# Reshaping an antibody's interface with a chagasin domain protein

The antibody Fv covers a mixed surface on its target, a proteinase inhibitor I42 chagasin domain-containing protein. A hydrophobic patch, formed by a helix and a strand, lies under the heavy chain, and an acidic loop meets both chains. Every structure and outcome here is computed, and none rests on a binding measurement.

Target: MRVLQRACAAGAIAALFALGLTGCSGASEKVVEHTTSSVTLAPGESLVVDFGEVNATVGEEWVITNEPDPSVLEPGEQRSRYLGDDGETGAPSEVSYRFAPEGDGTTVIRFEYRFRGAVPEDAADQESAEITVTVK

Starting Fv: VH: QVQLVQSGAEVKKPGASVKVSCKASGYYFIGFWMHWVRQAPGQGLEWMGRINPLNGDTKYAPRLQDRVTMTRDTSTSTVYMELSSLRSEDTAVYYCARGILINRPSISVWGQGTTVTVSS VL: DVVMTQSPLSLPVTLGQPASISCKSSQSLVDSNGNTLLNWFQQRPGQSPRRLIYKASNRSSGVPDRFSGSGSGTDFTLKISRVEAEDVGVYYCMQYSQEPVTFGQGTRLEIK

Structure prediction before any mutation:
Amino acid sequence: MRVLQRACAAGAIAALFALGLTGCSGASEKVVEHTTSSVTLAPGESLVVDFGEVNATVGEEWVITNEPDPSVLEPGEQRSRYLGDDGETGAPSEVSYRFAPEGDGTTVIRFEYRFRGAVPEDAADQESAEITVTVK
Amino acid sequence: QVQLVQSGAEVKKPGASVKVSCKASGYYFIGFWMHWVRQAPGQGLEWMGRINPLNGDTKYAPRLQDRVTMTRDTSTSTVYMELSSLRSEDTAVYYCARGILINRPSISVWGQGTTVTVSS
Amino acid sequence: DVVMTQSPLSLPVTLGQPASISCKSSQSLVDSNGNTLLNWFQQRPGQSPRRLIYKASNRSSGVPDRFSGSGSGTDFTLKISRVEAEDVGVYYCMQYSQEPVTFGQGTRLEIK
Repeated sequence: MRVLQRACAAGAIAALFALGLTGCSGASEKVVEHTTSSVTLAPGESLVVDFGEVNATVGEEWVITNEPDPSVLEPGEQRSRYLGDDGETGAPSEVSYRFAPEGDGTTVIRFEYRFRGAVPEDAADQESAEITVTVK
Repeated sequence: QVQLVQSGAEVKKPGASVKVSCKASGYYFIGFWMHWVRQAPGQGLEWMGRINPLNGDTKYAPRLQDRVTMTRDTSTSTVYMELSSLRSEDTAVYYCARGILINRPSISVWGQGTTVTVSS
Repeated sequence: DVVMTQSPLSLPVTLGQPASISCKSSQSLVDSNGNTLLNWFQQRPGQSPRRLIYKASNRSSGVPDRFSGSGSGTDFTLKISRVEAEDVGVYYCMQYSQEPVTFGQGTRLEIK
């Protein structure tokens, strides 16, 4: 059974119709790319903002410059998955931020690309992201 | 300030090889890809390939991949381009050029160029 | 390969007059992040190329505001609002949306 579809919808109905999902024990997640301008979350759904490949070895990072309204979403938690083979160094990671829902509302999250701790000197290398999030 | 200083002009015979150097200064060498672009007399620009100086990984233009080798020496902040089995049509000015940050083969800053002449 | 086509290839211009250079790509240059991966370069006689415009419309540092870039998708334009003597040279568009990186043929700007 593939339970990896990020849905957690166990039917607790006392009826015989609950052939649905076995024990999805995790919160469901909605994954968007950081270039997404707006997103609406279903009740109980967490937001995951995907930044793709980021190479921390050379000093790349994406940082949150405007956290969401804490009454709407919890502060972001960064996730990363190293893409190098065993023993390899210097490969990038897949990087994302996860925001758990707190309450109904609309909030804005802002992110900034940084290189070695600062906004890149060449404007051509600068990048930012802004996402409007609605939680129902 | 960012600088890319290339080795001097070369005159070669057909069938020989040439190795051009490009010394970088004024920036974080391993954070930016280095590209090589050539320009035959009176002609436009031809991308030859690029190297990731962090780990040495390369990508070459398909037309050249059997003859071109790019390397780097991080201790001297220098990249090298070697073109083998030279032909008269390889006569060109060869440029190194720094990309934007390591995820894209964009080109921003250019070296001064190295003239390579291939003649009998 | 992405084919880049410039027009005109030769552009004689009277000093102080505007100039306009077209560049067309065989494929869209917009990436998944919405960036347009198109740069413009100027090559003055006897010199290395110099970046004028990045991401289709942004002037590089030190580039006079008489230079502007526009366009999206596959159709791009470089404009010079008032040509000066120092603008003589060859102008290239370059795509970097996919490898191999490719250039337009060049537009030679001359003062007539």

Residues are numbered sequentially along each chain, not by an antibody scheme.

## Round 1

Light-chain N33->K changes a CDR-L1 residue resting against target T35. Predicted binding is improved, and the substitution is kept. The lysine reaches target H34 as well, and both it and heavy-chain R104 form salt bridges with target E127. Either the extra packing or the charge could be helping.

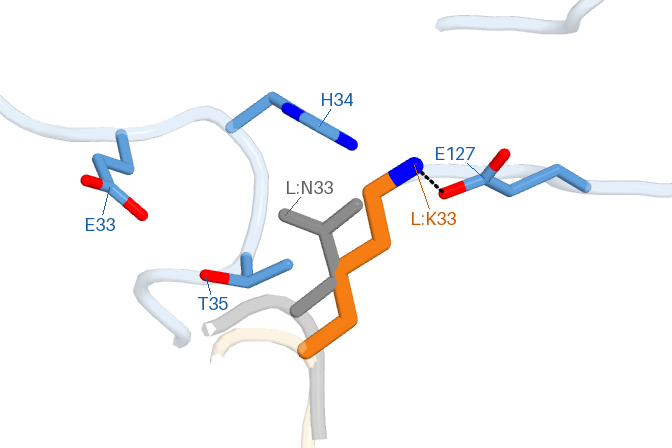
Light-chain N33->K, old side chain gray and new orange, with target H34, T35 and E127 in blue. The close-ups each come from a single predicted structure, whose polar contacts are dashed; the text goes by what most predictions agree on, which may be fewer bonds.

## Round 2

Heavy-chain R104->V in CDR-H3 and light-chain K33->T replace both partners of target E127. Predicted binding is essentially unchanged, so neither is adopted. Valine makes no lasting contact, threonine touches only target T35, and heavy-chain L54 picks up target G90. The two salt bridges appear dispensable, or their loss is offset.

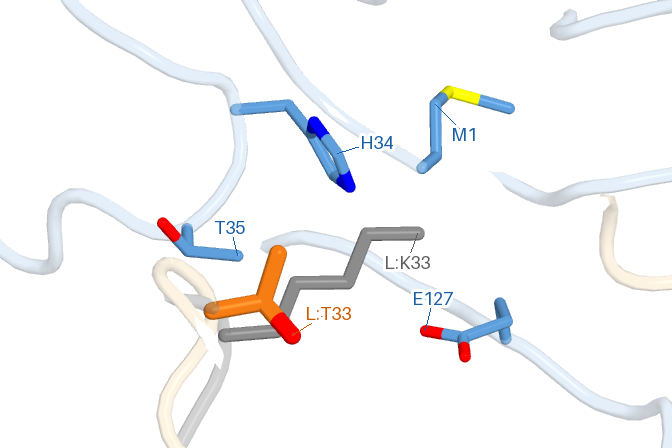
Light-chain K33->T with target H34, T35 and E127.

## Round 3

Heavy-chain I30->G in CDR-H1 and R98->L in CDR-H3 alter residues that graze target V58 and D122, respectively. The pair is strongly disfavored by the calculation. No reliable pose emerges, so contacts cannot explain the drop; one or both original residues may support loop shape.

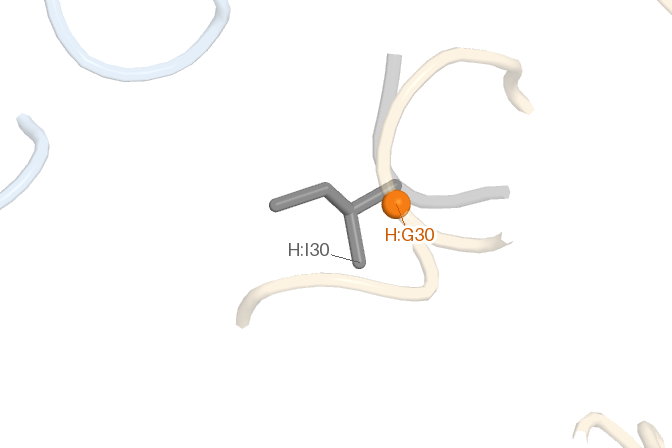
Heavy-chain I30->G laid onto the earlier pose, with no target residue near enough to draw.

## Round 4

Heavy-chain Y28->F removes the hydroxyl from a CDR-H1 ring lying against target V58, F115 and R116. The variant ranks about level, and tyrosine stays. Phenylalanine preserves those contacts, suggesting that the ring does the work.

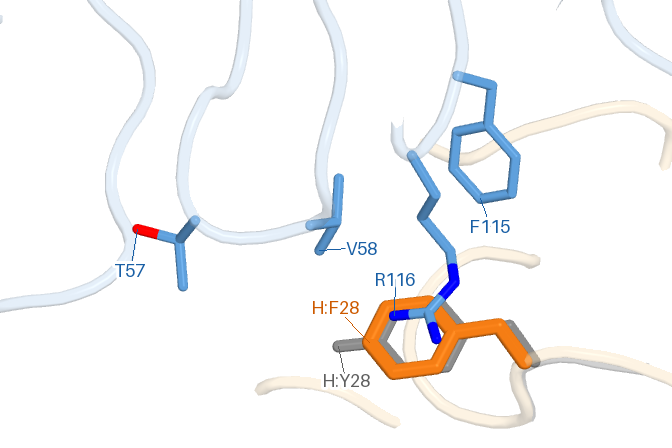
Heavy-chain Y28->F with target V58, F115 and R116.

## Round 5

Heavy-chain G31->A changes a CDR-H1 residue skimming target V58 and F115, while heavy-chain I102->L changes a CDR-H3 residue skimming target V58 and E60. The result ranks higher and becomes the best design so far.

Alanine settles against V58 and F115, leucine meets target Y113 and E127, and heavy-chain R104 switches its salt bridge from E127 to E60. Snugger packing is the likely gain, though neither substitution can be credited alone.

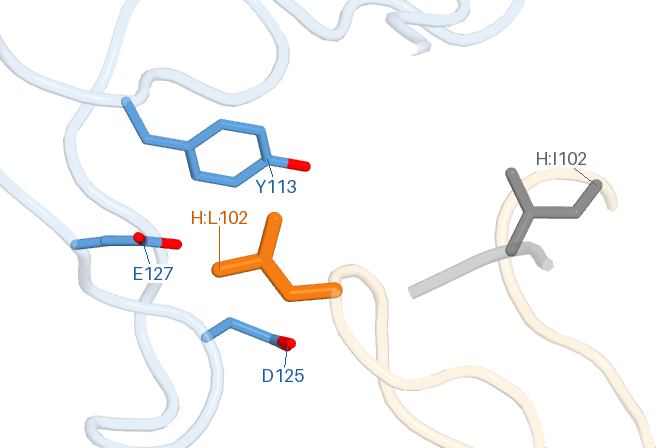
Heavy-chain I102->L with target Y113, D125 and E127, the old binder laid onto the new pose.

## Round 6

Heavy-chain Y28->I replaces the ring on target V58, F115 and R116, and light-chain K33->N reverts the lysine on target H34 and T35. Predicted binding is reduced. Isoleucine misses V58, asparagine misses H34, and heavy-chain F32 leaves F115. Thinner packing at either site could be responsible.

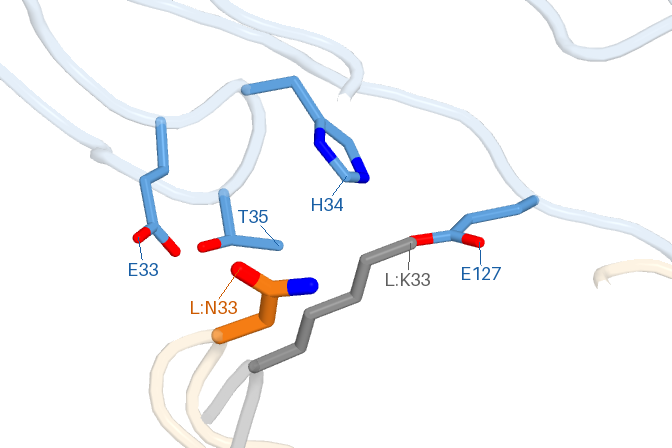
Light-chain K33->N with target H34, T35 and E127.

## Round 7

Heavy-chain W33->Y alters a CDR-H1 residue without persistent target contact. This variant is a poorer predicted binder. Tyrosine makes no contact either, but heavy-chain L102 loses target E127 and heavy-chain R104 loses target E60. The tryptophan may brace CDR-H3.

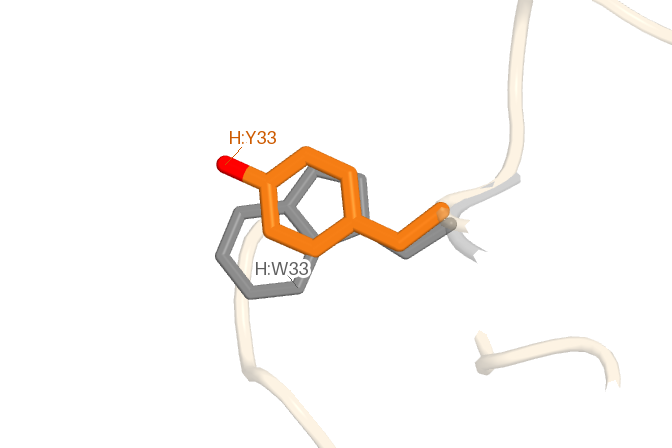
Heavy-chain W33->Y, with no target residue within drawing range.

## Round 8

Heavy-chain L101->I and S108->N both fall in CDR-H3. The leucine lies against target Y113, F115 and D125, with a backbone hydrogen bond to D125; the serine just brushes target D122. The calculation disfavors the pair.

Isoleucine adds target E60 and P120, and asparagine hydrogen-bonds to D122. However, heavy-chain L102 and R104 again lose target E127 and E60, so the new contacts may come at the expense of the loop's overall fit.

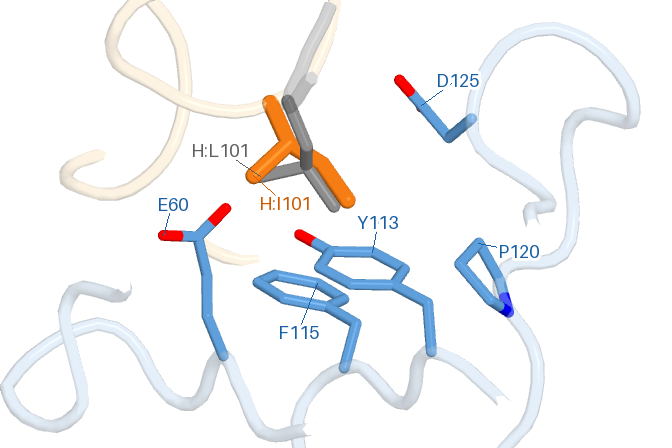
Heavy-chain L101->I with target E60, Y113, F115, P120 and D125.

## Round 9

Heavy-chain Y28->L and R104->K replace the ring on the hydrophobic patch and the arginine paired with target E60. The design ranks lower. Leucine misses target V58, lysine finds no stable partner, and heavy-chain L101 loses target Y113. Retaining hydrophobicity and charge seems insufficient when the shapes change.

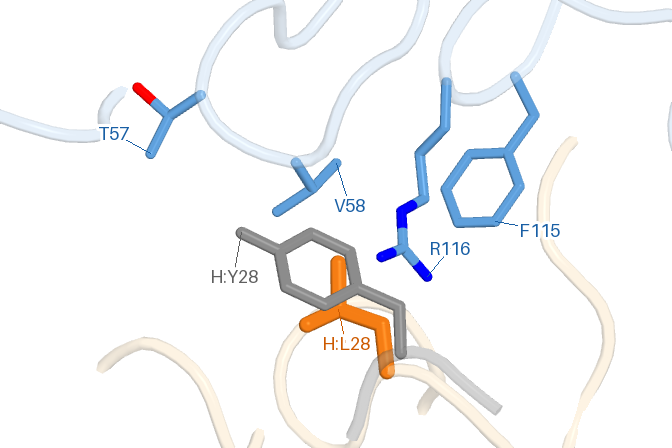
Heavy-chain Y28->L with target V58, F115 and R116.

## Round 10

Heavy-chain Y28->N exchanges the same ring for an amide, and heavy-chain L102->F enlarges the residue on target Y113 and E127. Predicted binding is sharply reduced.

Phenylalanine adds target D125, but asparagine hardly reaches the patch, and heavy-chain F32 and R104 lose target F115 and E60, respectively. Uncovering the patch is a plausible cause, although the added bulk may contribute.

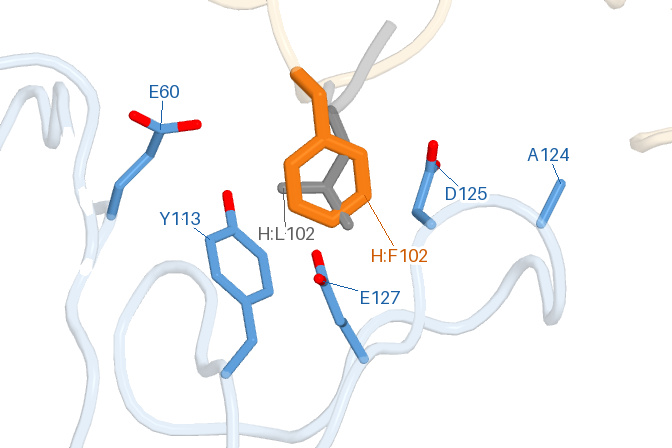
Heavy-chain L102->F with target Y113, D125 and E127.

## Round 11

Heavy-chain P105->L in CDR-H3 and light-chain L37->A in CDR-L1 change residues lacking sustained target contact. The pair is favored by the calculation, and both are carried forward.

Neither new residue engages the target. Instead, heavy-chain I100 gains target A124, and target E127 regains its salt bridge with light-chain K33 while leaving heavy-chain L102. The benefit is probably indirect, perhaps through how the loops settle together.

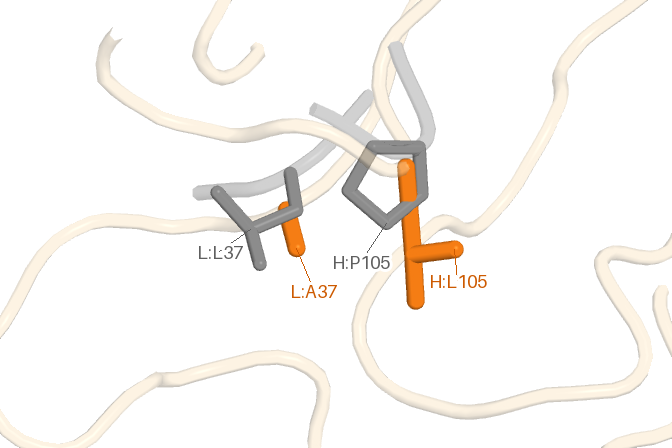
Heavy-chain P105->L and light-chain L37->A, with no target residue close enough to show.

## Round 12

Heavy-chain Y28->T shrinks the residue on the hydrophobic patch, and heavy-chain I100->Y enlarges the CDR-H3 residue on target A124. The variant ranks far lower than the best design so far.

Threonine retains only target F115, while tyrosine still meets A124. Heavy-chain L102 shifts from target D125 to E127, which now pairs with light-chain K55 instead of K33. Lost packing and a displaced CDR-H3 may both matter.

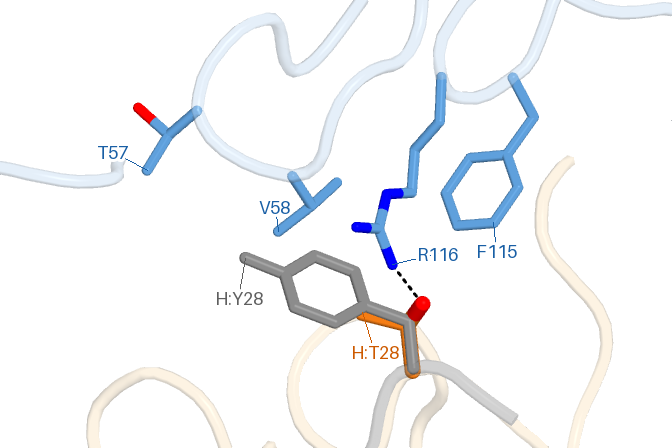
Heavy-chain Y28->T with target V58, F115 and R116.

## Round 13

Heavy-chain Y28->I and F32->L make aliphatic replacements for two CDR-H1 rings that share target F115. This gives a poorer predicted binder. Isoleucine again misses target V58, and leucine holds no contact, suggesting that broad rings cover this patch better.

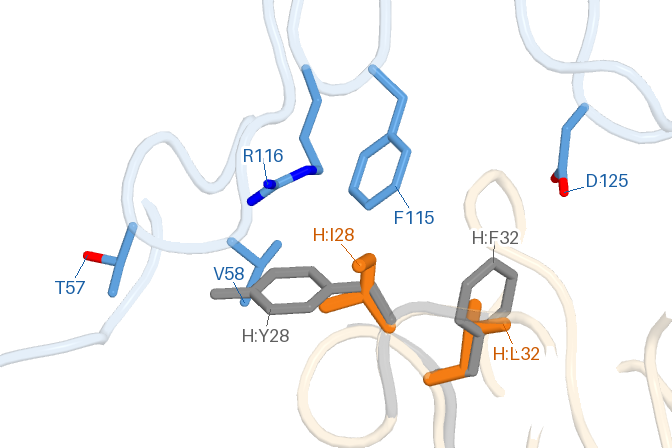
Heavy-chain Y28->I and F32->L with target V58, F115, R116 and D125.

## Round 14

Heavy-chain L102->I changes a residue that touches target Y113 and D125 and makes a backbone hydrogen bond to D125. Light-chain Y54->K changes a framework ring on target A123 and A124. Together they are heavily disfavored by the calculation.

Isoleucine trades D125 for target E127. The lysine abandons the alanines and, along with light-chain K55, pairs with E127 in place of light-chain K33. Heavy-chain F32 and I100 also lose their contacts. The new salt bridges apparently cannot repay the lost packing and hydrogen bond.

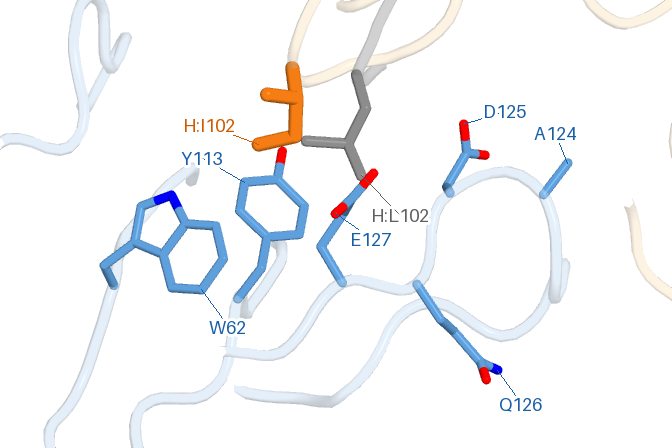
Heavy-chain L102->I with target Y113, A124, D125 and E127.

## What the target wants

The overall best design comes from round 11 and is a far better predicted binder than the start. It carries heavy-chain G31->A, I102->L and P105->L, plus light-chain N33->K and L37->A.

Final Fv: VH: QVQLVQSGAEVKKPGASVKVSCKASGYYFIAFWMHWVRQAPGQGLEWMGRINPLNGDTKYAPRLQDRVTMTRDTSTSTVYMELSSLRSEDTAVYYCARGILLNRLSISVWGQGTTVTVSS VL: DVVMTQSPLSLPVTLGQPASISCKSSQSLVDSKGNTALNWFQQRPGQSPRRLIYKASNRSSGVPDRFSGSGSGTDFTLKISRVEAEDVGVYYCMQYSQEPVTFGQGTRLEIK

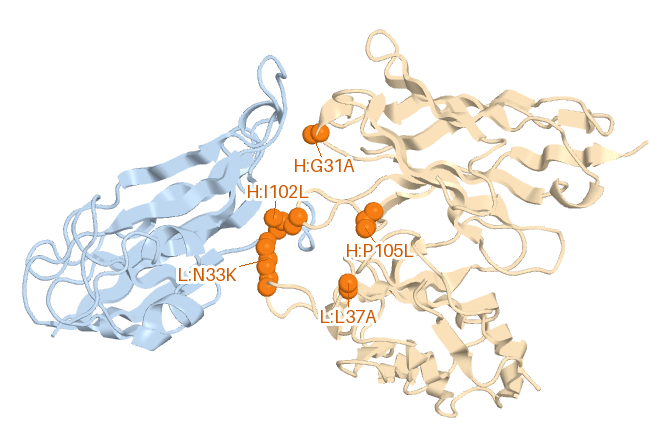
The final complex, target pale blue and binder pale orange, with side chains that differ from the start as orange spheres.

Over target V58, F115 and R116, the predictions favor aromatic cover: tyrosine or phenylalanine at heavy-chain 28, supported by heavy-chain F32 and a small A31. Heavy-chain I30 and L54 add hydrophobic contact with V58.

Around target Y113 and the acidic loop, they favor leucines at heavy-chain 101 and 102, both making backbone hydrogen bonds to target D125, with heavy-chain I100 and light-chain Y54 covering target A124. Heavy-chain R104 and light-chain R51 and K33 pair with target E60, D122 and E127, respectively, although the E127 bridge seems negotiable.

Behind the interface, the predictions favor keeping heavy-chain W33 and combining heavy-chain L105 with light-chain A37. They argue against replacing heavy-chain I30 and R98 together, or trading packing for extra salt bridges. Every variant lacking a ring at heavy-chain 28 also ranks lower, though each carries a second substitution.